Interviewer: This site, on a bacterial metallopeptidase family protein, mixes exposed leucines with acidic and basic side chains along a helix, beside a strand and loops. How does a nanobody cover the greasy parts while satisfying the charges around them?

The target sequence is: MKISKEKFEKIVERELLSLPKEIRDRLENIEFFVEENPESPNILGFYHGIPYPCRKNPGYTLVMPDKIILFKSTIERDCRTERELEEKIRKVLLHEIGHYLGLSERELRKLSL

The starting nanobody, numbered sequentially and not by an antibody scheme, is: QLQLVESGGGLVQPGGSLRLSCEASGFTFELSTMAWYRQAPGKQRELVAFITRRGNPDYADSVKGRFTISRDNAKNTVYLQMNSLRPEDTAIYYCAKLAIGSGFFPDDYWGKGTPVTVSS

In silico complex, binder last:
Amino acid sequence: MKISKEKFEKIVERELLSLPKEIRDRLENIEFFVEENPESPNILGFYHGIPYPCRKNPGYTLVMPDKIILFKSTIERDCRTERELEEKIRKVLLHEIGHYLGLSERELRKLSL
Amino acid sequence: QLQLVESGGGLVQPGGSLRLSCEASGFTFELSTMAWYRQAPGKQRELVAFITRRGNPDYADSVKGRFTISRDNAKNTVYLQMNSLRPEDTAIYYCAKLAIGSGFFPDDYWGKGTPVTVSS
């Protein structure tokens, strides 16, 4: 299934606006992007930055924003309906936020992320 | 300084209508996605509607077809037209924003809210 970039971005905005306050309050110095294609053909999303638990270390200074990137083409690939696409975007977004929050892959699977 | 000021709430009978307004200042309004949330007593705050900077709206299923979100960039104001009101729409309604820069920047600010009561 393919949708416009504008519609894809609107779904991302909805998921960000729907985040629980506890998660929203921890999102600091981080920016979210939608890109068409990853460099590697099966990547759905990517987190790059200094995870939240590490920011209290003496070596942390205010730097360029961390990034979470959602890759539109790979996320859309296996979706047949708009509802499936919305759920996939939500899962990928929360998975990458989980990395920002310092969650392990095991912890993310326990939360079905 | 960032400010969001909600108004237009009140007491209305079921089936009635209200128009909420949120006047914004202290940020570039036309580059932000604007949203309405509501919180009923004893419940968690929920997203009601939002409108992208390009004017593309989105609605919660519970209000779709009854509520209309719109924006006036010249007045730095977002509106929520609420028609066919039901008792379950009773809540405090809050305005919020999501800033947009080179990407999506989660930087929400909340107003003080405007109360809406729907009862006989």

Designer: All structures and binding outcomes here are computed, not measured. At the start, the binder's Ala35, Tyr37, Leu47, Phe50 and Leu98 surround target Leu17. CDR2 meets the target's Glu6, Lys10 and Arg14, while CDR3 reaches its strand, Ile30 to Phe32. Each mutant is compared with the template, meaning the best design so far.

Interviewer: In terms of predicted binding, is T52Q+L98N an improvement or a regression?

Designer: A large regression. In the template, Thr52 rests against target Lys10, and Leu98 against target Glu13, Leu16 and Leu17. The mutant cannot be placed reliably, so its contacts are unknown. A polar asparagine probably suits those leucines poorly, but either mutation could be responsible.

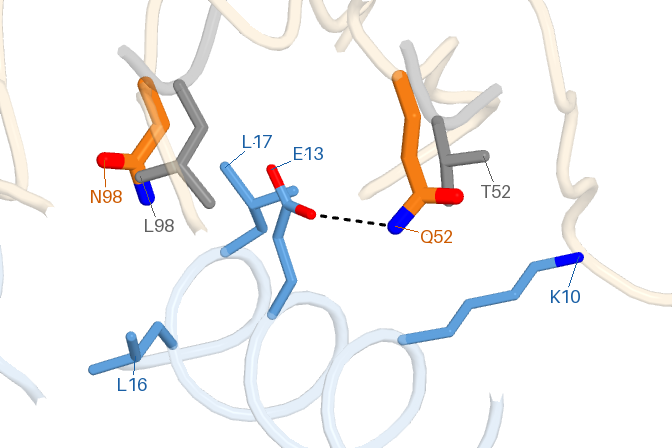
L98N and T52Q are shown near target Lys10, Glu13, Leu16 and Leu17, with old side chains gray, new ones orange and target residues blue. Dashes in these pictures mark polar contacts in a single prediction; the description keeps to bonds found in a majority of the models.

Interviewer: If T33N+A35I+G101S were the only difference from the template, would binding remain the same?

Designer: No, it is predicted to fall sharply. Binder Thr33 hydrogen-bonds to target Glu13, binder Ala35 touches target Leu17, and binder Gly101 grazes target Glu31. The mutant has no dependable bound structure. All three side chains grow, so crowding is plausible, though I cannot say where.

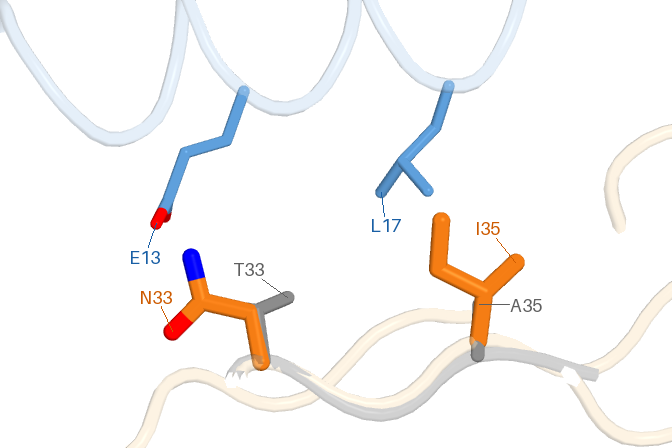
T33N and A35I are overlaid on the earlier design's pose, beside target Glu13 and Leu17.

Interviewer: Does F105G outperform the template at binding?

Designer: No, it is predicted to underperform badly, with no clear placement on the target. Binder Phe105 lies over target Ile30 and Glu31. Glycine removes that ring and loosens the backbone, and this version of CDR3 may have nothing to compensate.

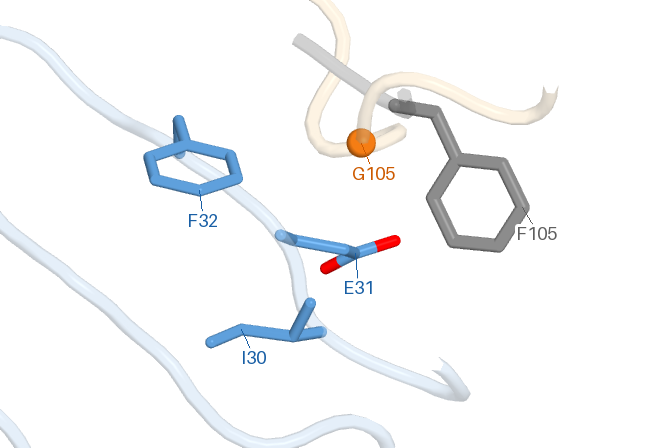
F105G is shown with target Ile30, Glu31 and Phe32.

Interviewer: Tell me whether L98V+G101A raises predicted binding.

Designer: It doesn't; it lowers it greatly, and the new contacts are uncertain. Valine stays hydrophobic but may not reach target Leu16 and Leu17 as leucine does. Alanine, near target Glu31, may restrict a turn that glycine allows. The two effects cannot be separated here.

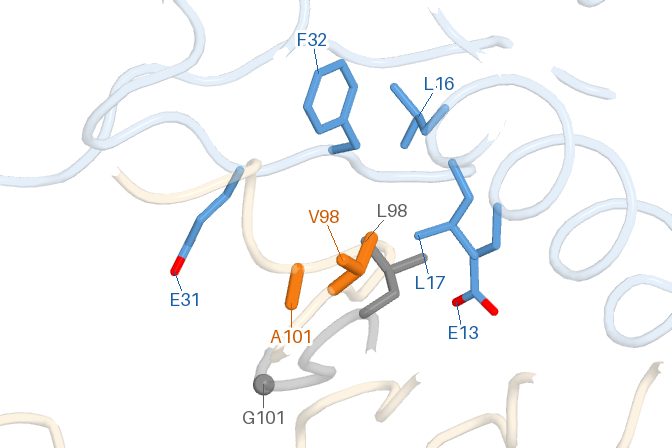
L98V and G101A appear with target Glu13, Leu16, Leu17, Glu31 and Phe32.

Interviewer: Is binding impaired by G101R?

Designer: Yes, severely, in the prediction, and no trustworthy complex emerges. Binder Gly101 only brushes target Glu31, so lost contact hardly explains it. Although arginine could in principle pair with that glutamate, I suspect the loop needs glycine's small size or flexibility.

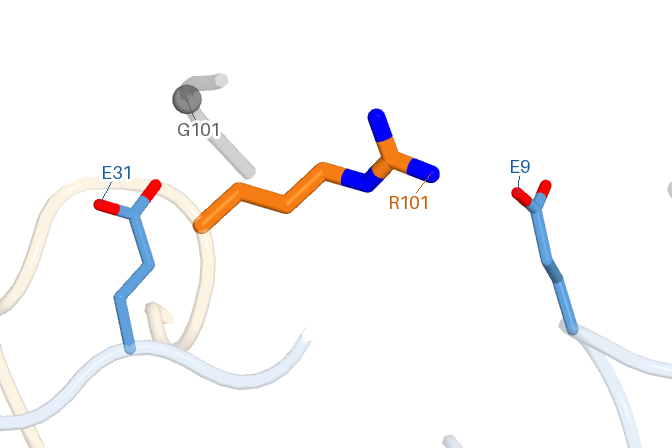
G101R is overlaid on the earlier design's pose, near target Glu9 and Glu31.

Interviewer: Should I expect R54Y to leave binding intact, or change it?

Designer: Expect a change for the better, so this becomes the template. Binder Arg54 forms a salt bridge with target Glu6, and tyrosine keeps the packing without the charge. Exposed salt bridges often contribute little, which may make a ring a good trade. Elsewhere, binder Tyr37 gains a hydrogen bond to target Arg24, while binder Asn56 loses its hold on target Lys10.

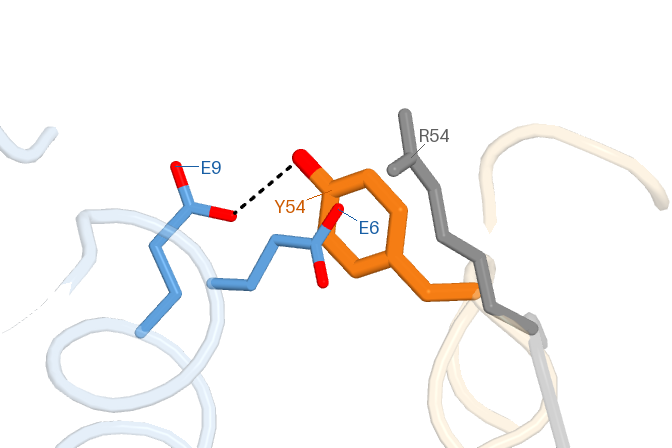
R54Y is shown beside target Glu6 and Glu9.

Interviewer: Is Y54S+D107G an improvement or a regression on that template?

Designer: A regression in predicted binding. Binder Ser54 hydrogen-bonds to target Glu6 in place of the ring's packing. Binder Asp107 has a salt bridge with target Arg24, which glycine hardly reaches. Those losses seem to outweigh both relief from the like charge of target Asp25 and the return of binder Asn56 to target Lys10.

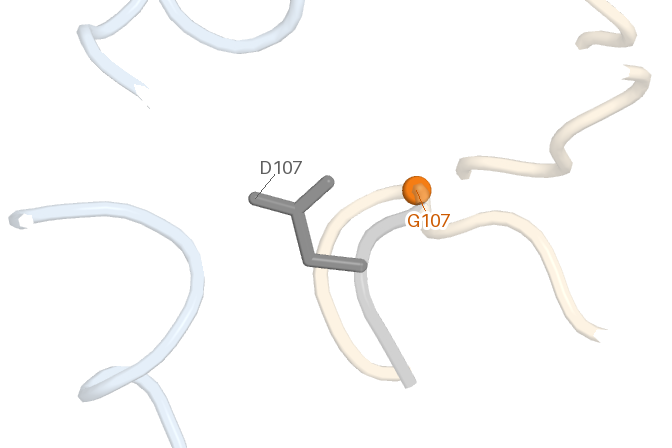
D107G is shown with the old binder overlaid on the new pose and no target residue close enough to draw.

Interviewer: With only Y54N+N56W+P57R changed, would binding stay the same?

Designer: No, it is expected to drop steeply, and the mutant's position is unresolved. The template's Tyr54 leans on target Glu6, its Asn56 skims target Glu6 and Lys10, and its Pro57 backbone hydrogen-bonds to that lysine. Losing the tyrosine, adding bulk or putting arginine near a lysine could each hurt.

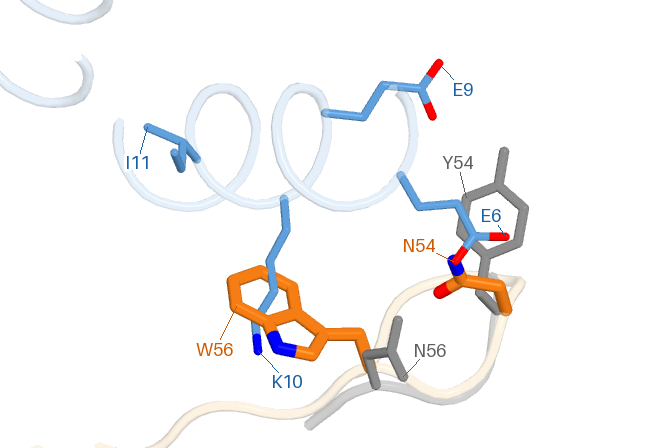
Y54N and N56W are overlaid on the earlier design's pose, with target Glu6, Glu9, Lys10 and Ile11.

Interviewer: Does N56S+D108I outperform the template?

Designer: Yes, it is predicted to bind better, and both mutations carry forward. Binder Ser56 hydrogen-bonds to target Lys10, which asparagine only skims. Binder Asp108 has no stable partner in the outgoing template, whereas Ile108 packs against target Leu17 and Arg24, plausibly extending the hydrophobic patch. Either could supply the gain.

The binder's Ser102 and Gly103 backbones also gain hydrogen bonds to target Glu31, and its Phe105 reaches target Pro65. Some contacts go, including the salt bridge from binder Asp58 to target Lys10.

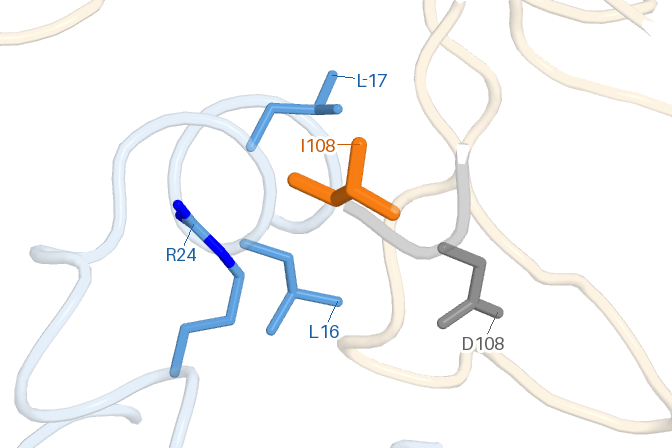
D108I is shown near target Leu16, Leu17 and Arg24, with the old binder overlaid on the new pose.

Interviewer: Say whether P106D raises predicted binding.

Designer: It doesn't; it lowers it. Binder Pro106 nestles against target Leu27, Ile30 and Phe32, while aspartate finds no lasting contact, probably because a charge suits that greasy surface poorly. Binder Phe104 also lets go of target Glu9 and Glu13. New contacts, such as a salt bridge from binder Arg53 to target Glu9, apparently fall short of compensating.

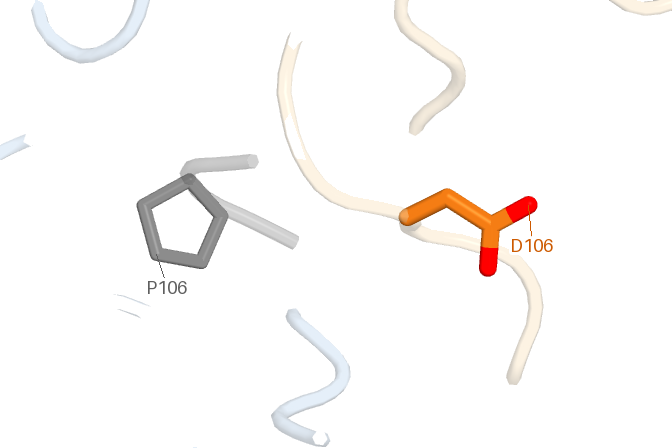
P106D is shown with the old binder overlaid on the new pose and no target residue within drawing range.

Interviewer: Is binding impaired by F50L+T52L+G103D?

Designer: Yes, the predicted impairment is large, leaving no reliable structure. Binder Phe50 spans target Lys10, Arg14 and Leu17, and binder Thr52 adjoins that lysine, so two leucines may fit less well. The backbone of binder Gly103 bonds to target Glu31, which could repel an aspartate. No single cause is isolated.

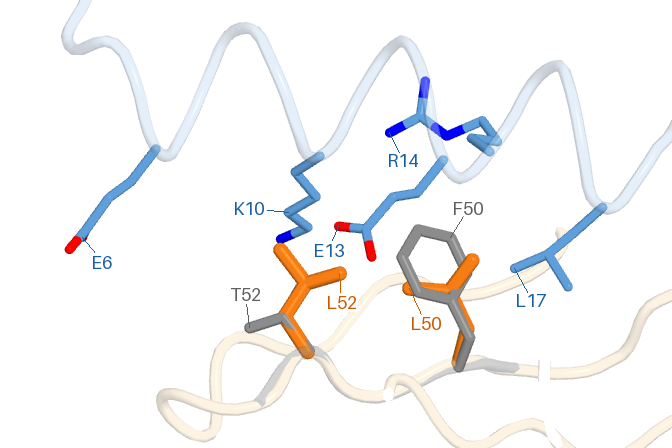
F50L and T52L are overlaid on the earlier design's pose, with target Glu6, Lys10, Glu13, Arg14 and Leu17.

Interviewer: On the present template, should I expect G101R to leave binding intact, or change it?

Designer: Expect a change for the worse, though a less drastic one than before. Arginine, like glycine, only grazes target Glu31 and makes no salt bridge. Binder Phe104 even gains contact with target Leu16, so the contacts don't explain the decline. A cost in loop shape would fit both results.

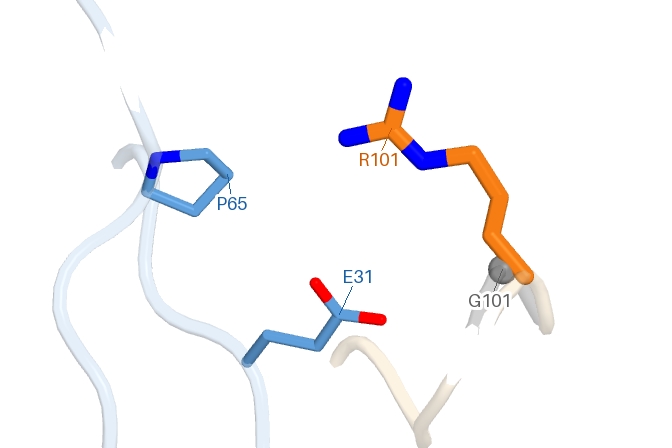
G101R is shown near target Glu31 and Pro65.

Interviewer: For binding, is F50L+T52H+Y54W an improvement or a regression?

Designer: A large predicted regression, with no credible docking to inspect. These mutations alter the binder's packing along target Glu6, Lys10, Arg14 and Leu17 all at once. Both mutants containing F50L fare badly, which suggests the ring matters, but both also replace binder Thr52.

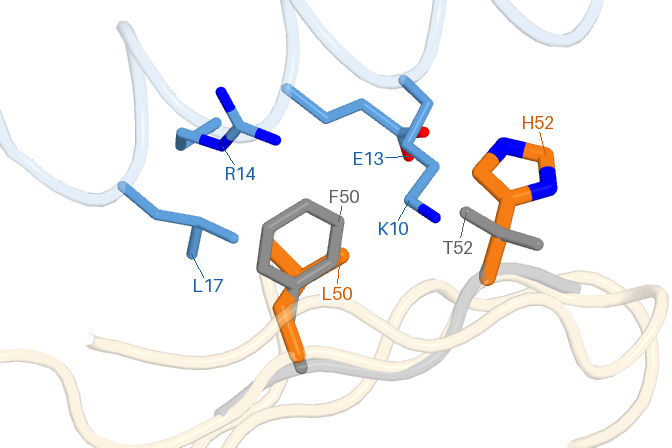
F50L and T52H are overlaid on the earlier design's pose, with target Lys10, Glu13, Arg14 and Leu17.

Interviewer: If F104R+F105G+D107L were the only difference, would binding remain the same?

Designer: No, it is predicted to increase, and this becomes the template. Binder Phe104 contacts target Glu9, Glu13 and Phe32, whereas Arg104 lies against target Leu62. Binder Gly105 trades the ring's contacts with target Ile30, Glu31 and Pro65 for a backbone hydrogen bond with target Asn29. Where binder Asp107 only brushes target Leu27, leucine bonds to its backbone and packs among target Leu16, Leu27 and Phe32. Binder Ile100 now meets target Phe32, and binder Trp110 meets target Arg24.

F105G alone is very damaging in the starting design, so context appears to matter. I infer that CDR3 rearranges, with its Leu107 and Ile100 taking over the hydrophobic role, but the credit belongs to the set.

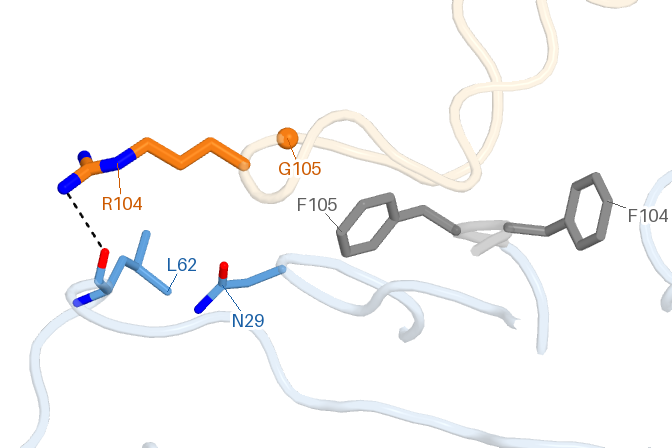
F104R and F105G are shown near target Asn29 and Leu62, with the old binder overlaid on the new pose.

Interviewer: Does A35W outperform that template?

Designer: No, its predicted binding is far weaker, and its placement is uncertain. Binder Ala35 sits against target Leu17, among several larger binder side chains. Tryptophan probably fills the space that leucine needs, which would also fit the earlier mutant containing A35I.

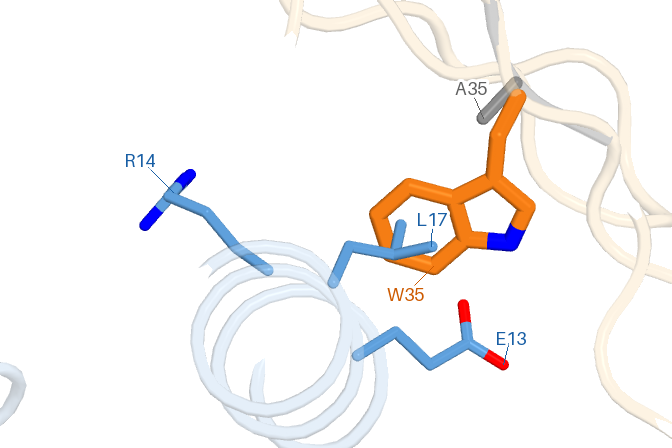
A35W is overlaid on the earlier design's pose, beside target Glu13, Arg14 and Leu17.

Interviewer: Tell me whether R53L raises binding.

Designer: It doesn't; predicted binding is about flat, so the template stays. Binder Arg53 scarcely meets target Glu9, and leucine makes no persistent contact. There seems to be little to gain or lose in this swap.

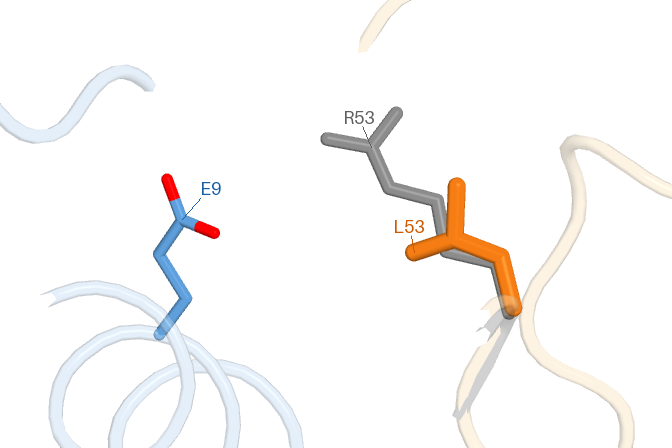
R53L is shown near target Glu9.

Interviewer: Which design comes out best overall?

Designer: The one carrying R54Y+N56S+F104R+F105G+D107L+D108I, which is predicted to bind far better than the start, with a confidently modelled interface.

Its sequence is: QLQLVESGGGLVQPGGSLRLSCEASGFTFELSTMAWYRQAPGKQRELVAFITRYGSPDYADSVKGRFTISRDNAKNTVYLQMNSLRPEDTAIYYCAKLAIGSGRGPLIYWGKGTPVTVSS

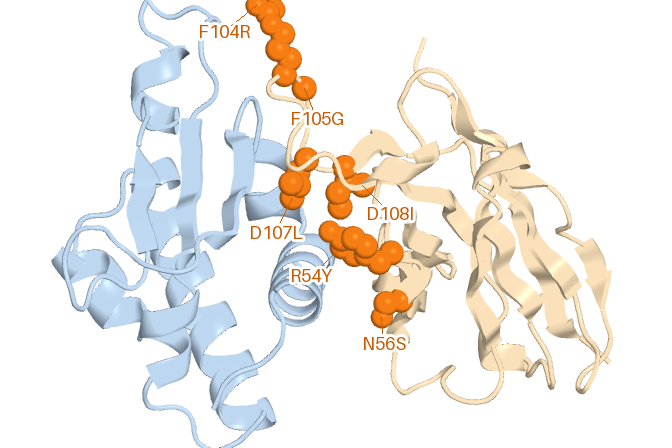
The whole final complex is shown with the target pale blue, the binder pale orange and side chains that differ from the start as orange spheres.

Interviewer: So what does this target want from a binder?

Designer: The predictions favor a hydrophobic cradle for target Leu17, built from the binder's Tyr37, Leu47, Phe50, Leu98 and Ile108, with a small Ala35 leaving room. Along the helix they favor specific partners for the charges: binder Thr33 bonding to target Glu13, binder Ser56 and the Pro57 backbone to target Lys10, and binder Asp58 to target Arg14. Against target Glu6, a tyrosine at binder position 54 does better than the opposite charge.

In CDR3, they favor hydrophobic side chains at 100 and 107 against target Phe32, together with backbone hydrogen bonds to target Leu27, Asn29 and Phe32, and glycine kept at binder position 101.

They disfavor bulk at binder position 35, arginine at 101 and aspartate at 106. Replacing binder Phe50, Thr52 or Leu98 also looks risky, though that evidence comes only from combined mutations. Removing a CDR3 ring is favored only where other contacts arrive to replace it.